The target is a TetR family transcriptional regulator C-terminal domain-containing protein from Microbacterium, and the sequence used here may be just one domain of it. The binder is a nanobody (VHH) of 119 residues.

Target sequence: MRCSCEAVPAAHPAHDYFATRFANALEYFTELFRLAQVDGDLPADRDPVHEATWLIAMWDGLQYQWLYDRERLDIATHLRAHLDDVLPPR

Starting nanobody: QVQLVESGGGLVQAGGSLRLSCAASGYIDEFFAVGWYRQAPGKERELVAGIILVTDQPYYADSVKGRFTISRDNAKNTVYLQMNSLKPEDTAVYYCAALDLSSRYTMYWGQGTQVTVSS

Backbone model:
């Protein structure tokens, strides 16, 4: 499934730039969730790739909503609540 | 636009300690995550320690857990890596990195600082 609101077609001059940055962020968070799993904070039955994908999707979705409700939406509060659920504080 | 400058590398005997610093030109609270990578000759760059700033929780690669500690000082706009009980296999160029999701996944990198651990 392609996100039409942020997607850049493959032939677009900026496509490789954004695709590379997206891939770097996905890889960074995947590795971070792997480290959290080694630490025991992420349960062994969770998939670090799935969790990284979900976090990025949540971030993008919250930013999209924020464009229409900047005064009431607090992105950091929602991200913290999600991360505290997935990676409970020690 | 944001610059990261590492310092504190050098030559140290096995069992020794070093503290790396990463000074940022902007507030580190603007980044979603900050971490330390390393790259040894002939190997790919690997994340050895990271912080998710929104939760302020640190995470470590198994190879450094218990020996390395990542921390930050917001007043100094600096992230640290305290490296204790150093081993020859810790020899690498160490890079500070910050990921800013609000600028469409911009990743800022420092220039790197060499750490050499002799046996």
């Amino acid at each position: 499934m392609r996100c039409s609101c942020e997607a850049v077609p493959a032939a677009h001059p900026a496509h490789d730039y954004f695709a590379t940055r997206f891939a770097n962020a996905l890889e960074y968070f995947t590795e971070l969730f792997r480290l959290a799993q080694v630490d025991g904070d992420l349960p062994a039955d969770r998939d670090p790739v799935h969790e990284a994908t979900w976090l990025i999707a949540m971030w993008d979705g919250l930013q999209y909503q924020w464009l229409y409700d900047r005064e009431r939406l607090d992105i950091a509060t929602h991200l913290r609540a999600h991360l505290d659920d997935v990676l409970p504080p020690r | 636009q944001v610059q990261l400058v590492e310092s504190g590398g050098g030559l140290v005997q096995a069992g020794g300690s070093l503290r790396l610093s990463c000074a940022a030109s902007g507030y580190i609270d603007e980044f979603f995550a900050v971490g330390w990578y390393r790259q040894a000759p002939g190997k790919e760059r690997e994340l050895v320690a990271g912080i998710i700033l929104v939760t302020d929780q640190p995470y470590y690669a198994d190879s450094v857990k218990g020996r390395f500690t990542i921390s930050r000082d917001n007043a100094k706009n600096t992230v640290y890596l305290q490296m204790n009980s150093l081993k020859p296999e810790d020899t690498a160029v160490y890079y500070c990195a910050a990921l800013d999701l609000s600028s469409r996944y911009t990743m800022y990198w420092g220039q790197g600082t060499q750490v050499t651990v002799s046996s």

The site is a mostly helical surface. The starting design covers the target's nonpolar Y28, F29, L32, L35, W59, L79 and L83, along with charged residues such as R21, D39, D41, D60 and R80. Numbering is sequential along each chain and follows no antibody scheme.

All structures and outcomes here are computed, not measured, and may not match real binding. Each candidate is made from the current lead, the best design so far, and its replacements are carried forward only if it improves on that lead.

## Candidate 1: I52->D

The binder's I52, in CDR2, rests against the target's L32 and L83. Predicted affinity following I52->D turns out lower.

The model cannot place this nanobody on the target with any certainty. A carboxylate between leucines would give up its water without finding a polar partner, which probably explains the loss.

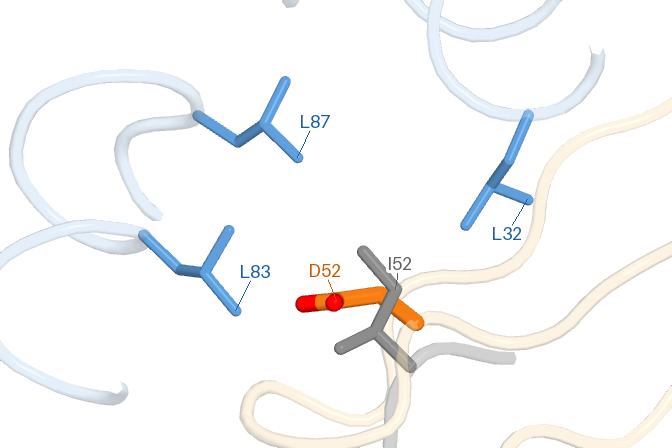
I52->D beside the target's L32, L83 and L87, with the old side chain gray, the new one orange and target residues blue. These views use one predicted model apiece and draw its polar contacts as dashes; the discussion ignores those that don't recur across predictions.

## Candidate 2: F32->S, G50->D, Y59->H

The binder's F32, in CDR1, lies against the target's F29, L55 and L79. In CDR2, G50 grazes the target's Y28 and L32, and Y59 covers its L32, L35, A36 and D41. Relative to the current lead, these replacements make the predicted interaction weaker.

The new S32 has no lasting contact, and D50 presses on the target's L32. H59 lets go of that leucine but hydrogen-bonds to the target's D41. Trading nonpolar cover for polar groups is a plausible cost, though no single replacement can be blamed.

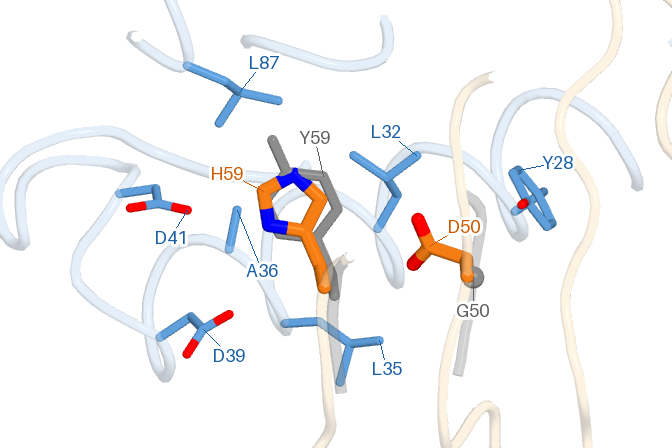
Y59->H and G50->D near the target's Y28, L32, L35 and D41.

## Candidate 3: A33->P

The change is at the binder's A33, in CDR1, which touches the target's Y28. Its expected effect is a hold neither noticeably tighter nor looser.

Proline reaches the target's F29 as well, while the binder's D62 slips off the target's V38. A compact nonpolar ring seems to be tolerated here, but the lead keeps alanine.

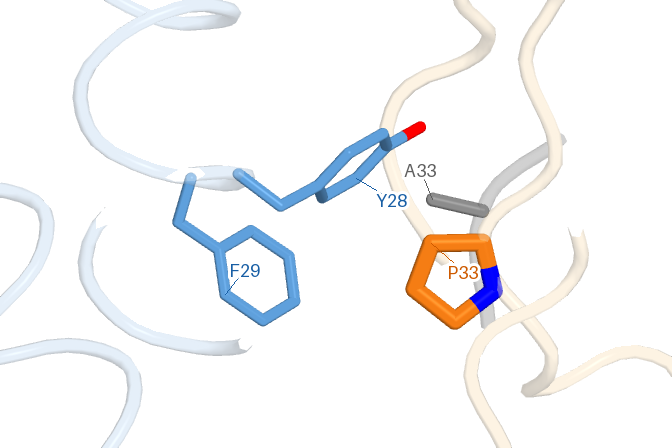
A33->P beside the target's Y28 and F29.

## Candidate 4: F32->W, G50->N, Y59->F

The binder's F32 meets the target's F29, L55 and L79, G50 skims its Y28 and L32, and Y59 spans its L32, L35, A36 and D41. Computed affinity following these replacements is about unchanged.

The new W32 finds no stable partner. N50 hydrogen-bonds to the target's Y28, and F59 sits on the target's L32, A36 and L87. Gains and losses may cancel, and none of the replacements is kept.

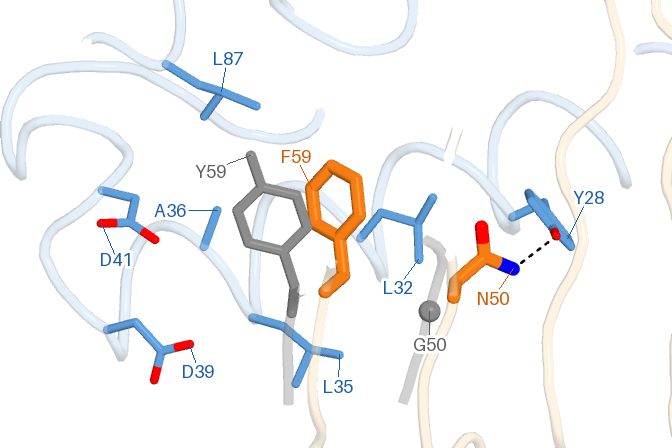
Y59->F and G50->N near the target's Y28, L32, A36 and L87.

## Candidate 5: V54->A

The binder's V54, in CDR2, touches the target's A76 and R80 and makes a backbone hydrogen bond to R80. Relative to the current lead, V54->A makes the modelled interaction stronger.

Alanine gives up those contacts and settles on the target's L79. The binder's L101 also reaches that leucine, and the backbone of its I51 bonds to the target's Y28. The smaller side chain probably lets the loops seat more snugly. This candidate becomes the current lead.

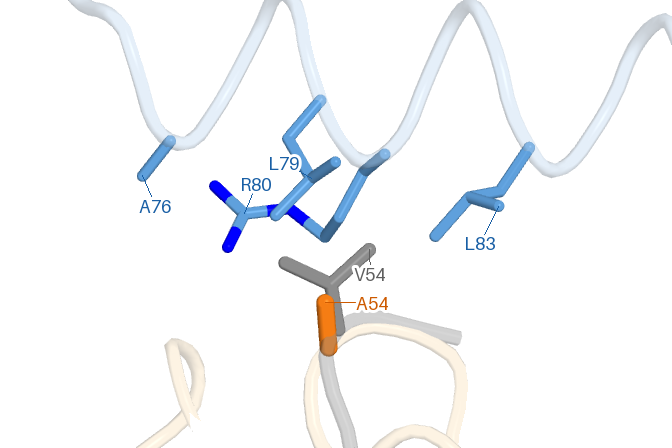
V54->A among the target's A76, L79, R80 and L83.

## Candidate 6: E30->Y, I52->V, Y105->V

The binder's E30, in CDR1, brushes the target's A76, L79 and R80, and I52 contacts its F29, L32 and L83. In CDR3, Y105 nestles among the target's R21, F22, A25, I56, W59 and D60, hydrogen-bonding to D60 and the I56 backbone. With these changes, the predicted hold is looser.

The new Y30 makes no lasting contact, and V52 falls short of the target's F29. V105 retains contact with the target's W59 and bonds through its backbone to R21, but loses the tyrosine's hydrogen bonds. Shrinking two well-seated side chains may account for the result.

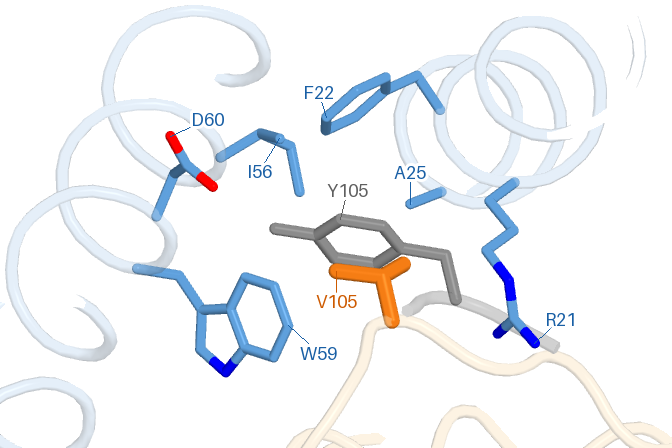
Y105->V near the target's R21, F22, I56, W59 and D60.

## Candidate 7: Q57->I

The binder's Q57, in CDR2, only just reaches the target's P89 and R90. Predicted affinity following Q57->I turns out much lower.

Isoleucine holds no steady contact, and the binder's A54 and L101 both leave the target's L79. A branched nonpolar side chain may disturb CDR2 at this edge, but the old residue's faint contacts do not explain so large a drop.

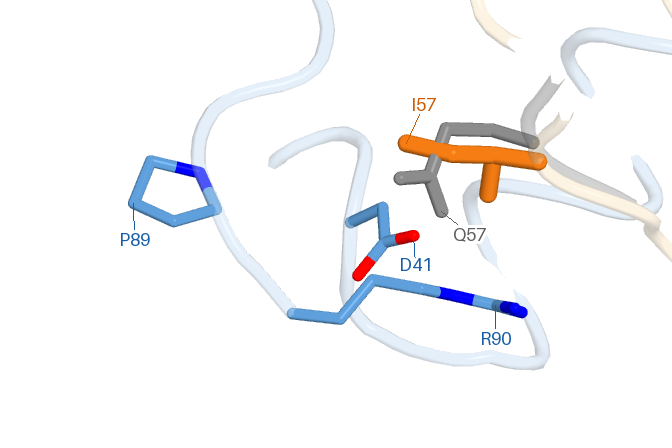
Q57->I near the target's D41, P89 and R90.

## Candidate 8: F31->W, Q57->W, L99->M

In the current lead, the binder's F31, in CDR1, sits against the target's W59, I75, A76 and L79. Q57 grazes the target's P89 and R90, and L99, in CDR3, meets its A25, Y28 and F29. The three replacements make the computed interaction far weaker.

No reliable arrangement of the complex emerges. Tryptophan could be too bulky at either position, or methionine could fit less well than leucine, and this candidate cannot separate those possibilities.

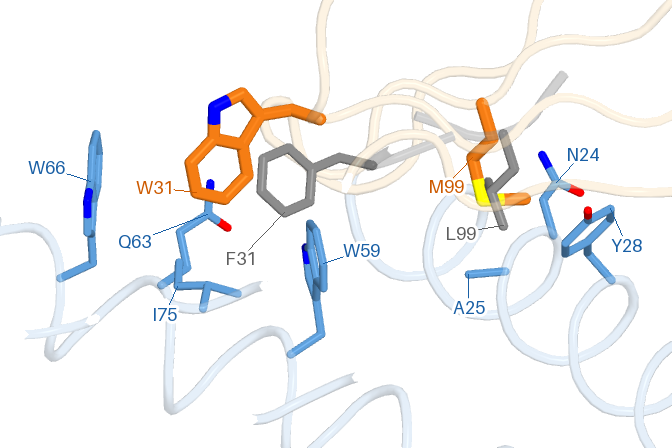
F31->W and L99->M near the target's A25, Y28, W59 and I75.

## Candidate 9: G35->E

The change is at the binder's G35, in CDR1, which lightly touches the target's Y28. Its expected effect is a much looser hold.

Glutamate leans on that tyrosine and hydrogen-bonds to it, but the nanobody shifts, and its F31 leaves the target's W59, I75 and A76. Making room for a long charged side chain apparently costs more than the new bond returns.

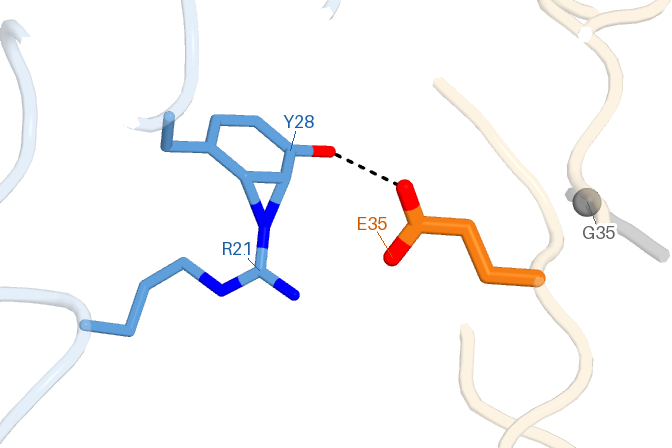
G35->E near the target's R21 and Y28.

## Candidate 10: E30->Q

The binder's E30 lies at the fringe of the target's A76, L79 and R80. Modelled affinity following E30->Q is much lower.

Glutamine grazes only A76 on the target, and the neighboring binder residue F31 loses the target's A76 and L79. The negative charge may have helped position CDR1 through attraction to the target's R80, although no salt bridge is seen.

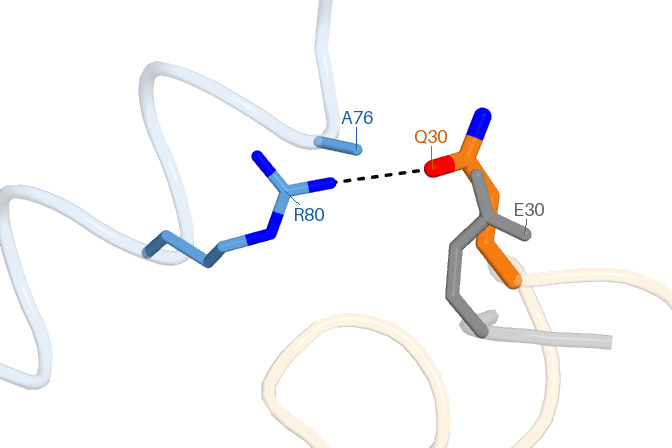
E30->Q near the target's A76 and R80.

## Candidate 11: Y59->F, S103->A, Y105->L

The binder's Y59 now covers the target's L32, L35, A36, D39, D41 and L87. In CDR3, S103 makes a backbone hydrogen bond to the target's R21, and Y105 reaches from R21 and F22 across to I56, W59 and D60. Relative to the current lead, these replacements make the predicted interaction far weaker.

The new F59 keeps the nonpolar partners but loses the aspartates, and A103 preserves the backbone bond. L105 no longer reaches the target's I56, W59 or D60. Losing the binder's Y105, also replaced in candidate 6, is a likely contributor, but neither candidate isolates it.

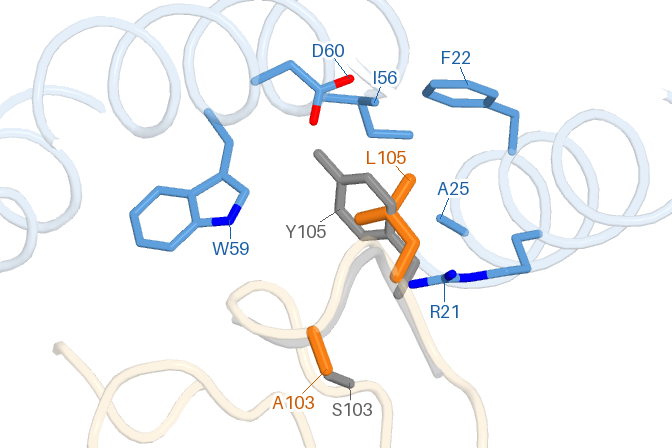
Y105->L and S103->A near the target's R21, F22, W59 and D60.

## Candidate 12: Q57->E

The change is at the binder's Q57, in faint contact with the target's P89 and R90. Its computed effect is a looser hold.

Glutamate only skims the target's R90, with no salt bridge, and the binder's F31 loses the target's A76 and L79. Added negative charge may be unwelcome near the target's D39 and D41. Together with the isoleucine result, this suggests that the position suits a neutral polar side chain.

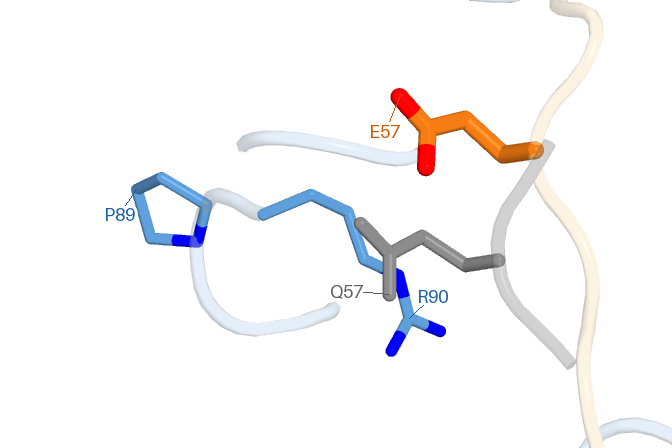
Q57->E near the target's P89 and R90.

## Candidate 13: G50->A, P58->Y, S103->Q

The binder's G50 brushes the target's Y28, L32 and L35. Its P58, in CDR2, and S103 make backbone hydrogen bonds to the target's R90 and R21, respectively. Predicted affinity following these replacements turns out much lower.

The new A50 just reaches the target's L32, and Y58 keeps the bond to R90, but Q103 loses the bond to R21. The binder's V34 also loses its backbone bond to the target's Y28. The added bulk may unsettle several loops at once.

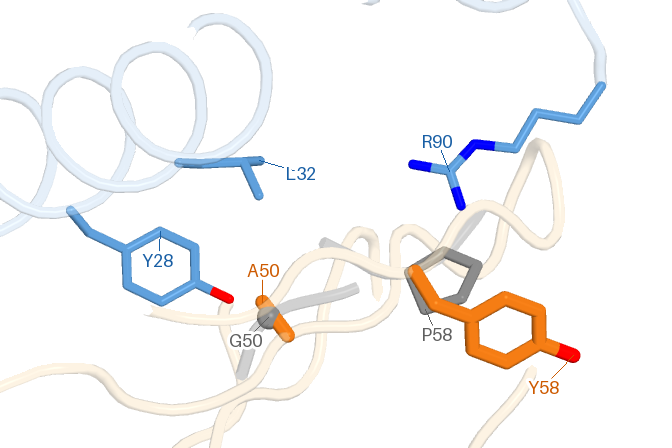
P58->Y and G50->A near the target's Y28, L32 and R90.

## Candidate 14: F31->I

The binder's F31 lies against the target's W59, I75, A76 and L79. Relative to the current lead, F31->I makes the modelled interaction far weaker.

The model finds no dependable placement for the nanobody. Isoleucine is also hydrophobic, so shape probably matters: a short branched side chain cannot span this patch as a flat ring does.

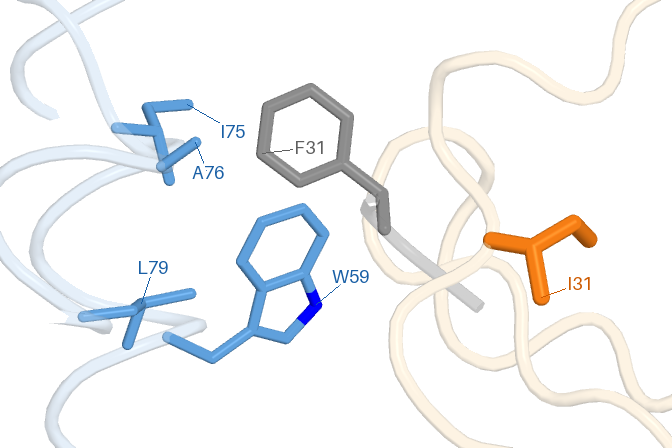
F31->I among the target's W59, I75, A76 and L79.

## Candidate 15: G50->A

The change is at the binder's G50 alone, lightly touching the target's Y28, L32 and L35. Its expected effect is a looser hold.

Alanine merely grazes the two leucines. CDR1 rearranges, with the binder's F32 gaining the target's F29, L32 and L55 while F31 leaves its W59, I75 and A76. The methyl group seems to disturb the fit for no return, whereas asparagine in candidate 4 may have been offset by its hydrogen bond.

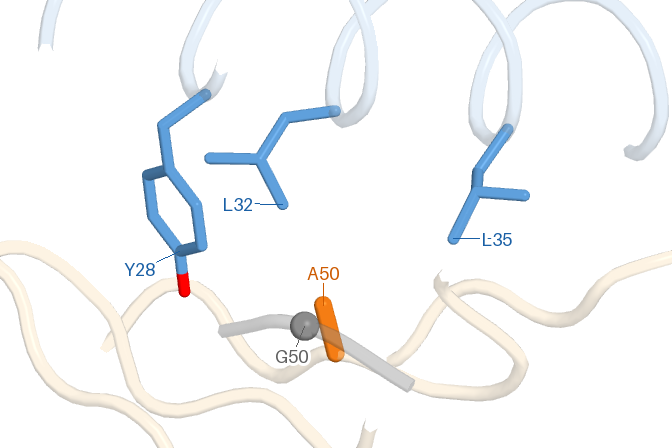
G50->A beside the target's Y28, L32 and L35.

## Candidate 16: L101->Y

The binder's L101, in CDR3, fits among the target's F29, W59 and L79, with a backbone hydrogen bond to W59. Computed affinity following L101->Y is much lower.

Tyrosine keeps the bond and the contact with the target's W59 but loses F29 and L79, and the binder's F31 comes off that tryptophan. The longer, rigid side chain probably cannot occupy the leucine's nonpolar hollow.

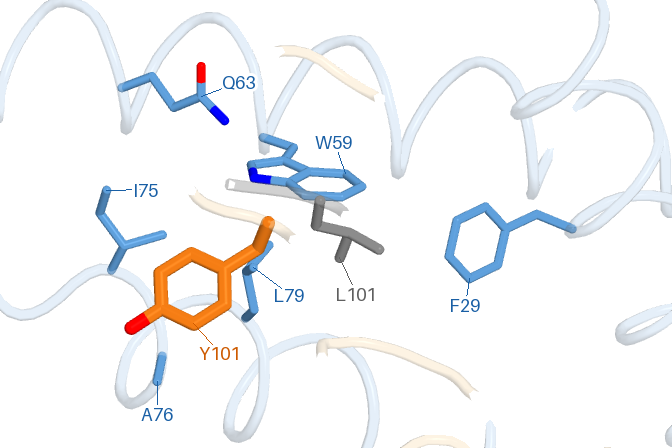
L101->Y near the target's F29, W59, Q63 and L79.

## Candidate 17: A33->D

The binder's A33 now rests on the target's Y28 and F29. Relative to the current lead, A33->D makes the predicted interaction far weaker.

Aspartate hydrogen-bonds to the target's Y28, but the nanobody moves, and its F31 loses the target's W59, I75 and A76. Since proline was tolerated earlier, charge against these aromatic rings is a likelier problem than size.

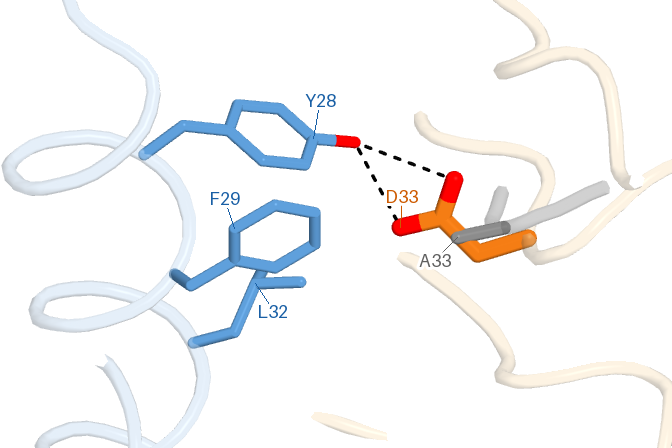
A33->D beside the target's Y28, F29 and L32.

## Candidate 18: R104->F

The change is at the binder's R104, in CDR3, which only skims the target's R21 and F22. Its modelled effect is a tighter hold.

Phenylalanine settles against the target's S4, F18, R21 and F22, and its backbone hydrogen-bonds to R21. The ring likely gains by covering an aromatic patch that arginine left largely unused, and it also removes a positive charge from beside the target's own arginine. This candidate becomes the current lead.

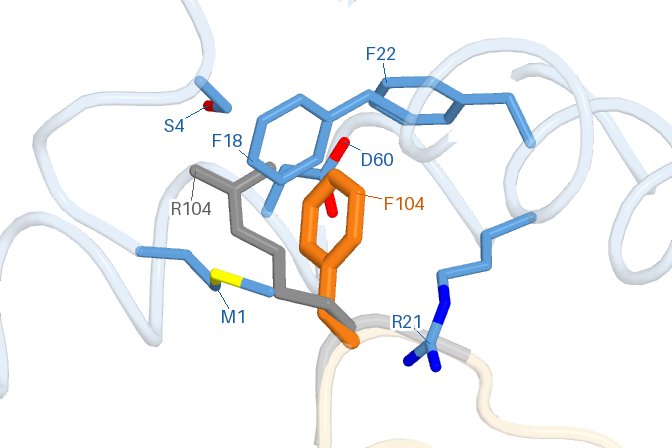
R104->F among the target's S4, F18, R21 and F22.

## Candidate 19: F31->Y, P58->A, S102->M

The binder's F31 contacts the target's W59, I75, A76 and L79, and P58 bonds through its backbone to the target's R90. S102, in CDR3, brushes the target's W59 and Q63. Predicted affinity following these replacements turns out higher.

The new Y31 retains the target's W59, I75 and A76, while A58 only grazes D39 and R90. M102 extends over the target's W59, W66 and I75. That added nonpolar contact is a plausible source of the gain, but the replacements are not tested separately. All three are kept.

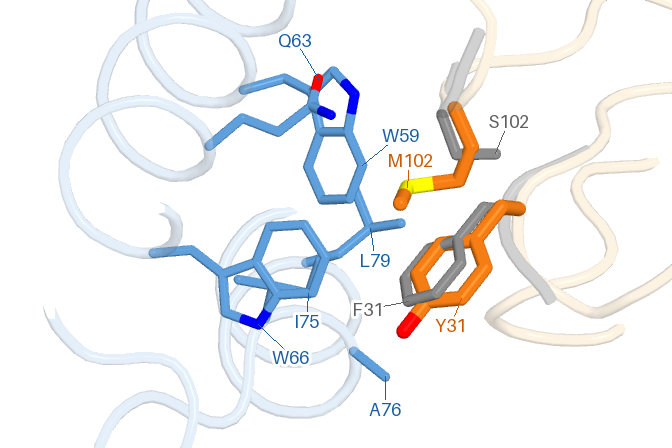
F31->Y and S102->M near the target's W59, W66, I75 and A76.

## The final design

Candidate 19 is the best design overall, carrying F31->Y, V54->A, P58->A, S102->M and R104->F. It is predicted to bind far more strongly than the starting nanobody, and the model is confident about its interface.

Final sequence: QVQLVESGGGLVQAGGSLRLSCAASGYIDEYFAVGWYRQAPGKERELVAGIILATDQAYYADSVKGRFTISRDNAKNTVYLQMNSLKPEDTAVYYCAALDLMSFYTMYWGQGTQVTVSS

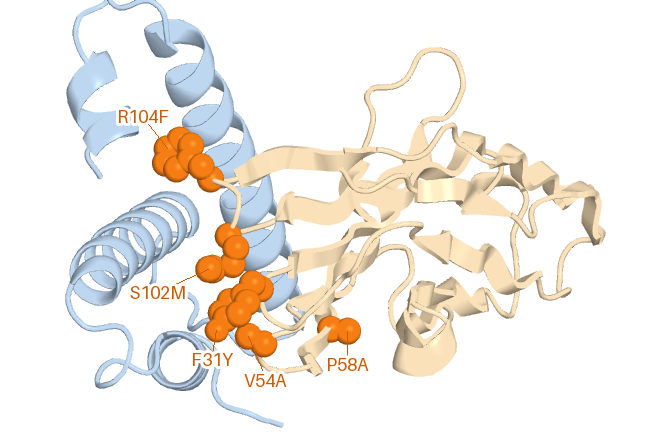
The whole final complex, with the target pale blue, the binder pale orange and side chains that differ from the start as orange spheres.

## What the target wants

The predictions favor well-fitted nonpolar side chains across the target's helices. Around the target's W59 and I75, they favor a phenylalanine or tyrosine ring at binder position 31 and leucine at 101, with methionine at 102 as part of an improving combination. The target's F18, R21 and F22 suit phenylalanine at binder position 104, next to Y105, whose hydroxyl can reach the target's D60. The binder's I52, Y59 and L99 cover the stretch around the target's Y28, F29, L32 and L83.

Small residues are favored where the chains come close: alanine at binder position 54, alanine or proline at 33, and glycine at 35 and 50. At the rim, the predictions favor keeping the binder's E30 and Q57 despite their faint contacts. The final model also retains CDR3 hydrogen bonds to the target's R21 and a salt bridge from the binder's K65 to the target's D39.

The predictions disfavor acidic side chains at binder positions 33, 35 and 52, isoleucine at 31 or 57, and tyrosine at 101. They also argue against gaining a local contact at the price of pulling the ring at binder position 31 off its patch, a loss shared by many of the candidates expected to bind more weakly.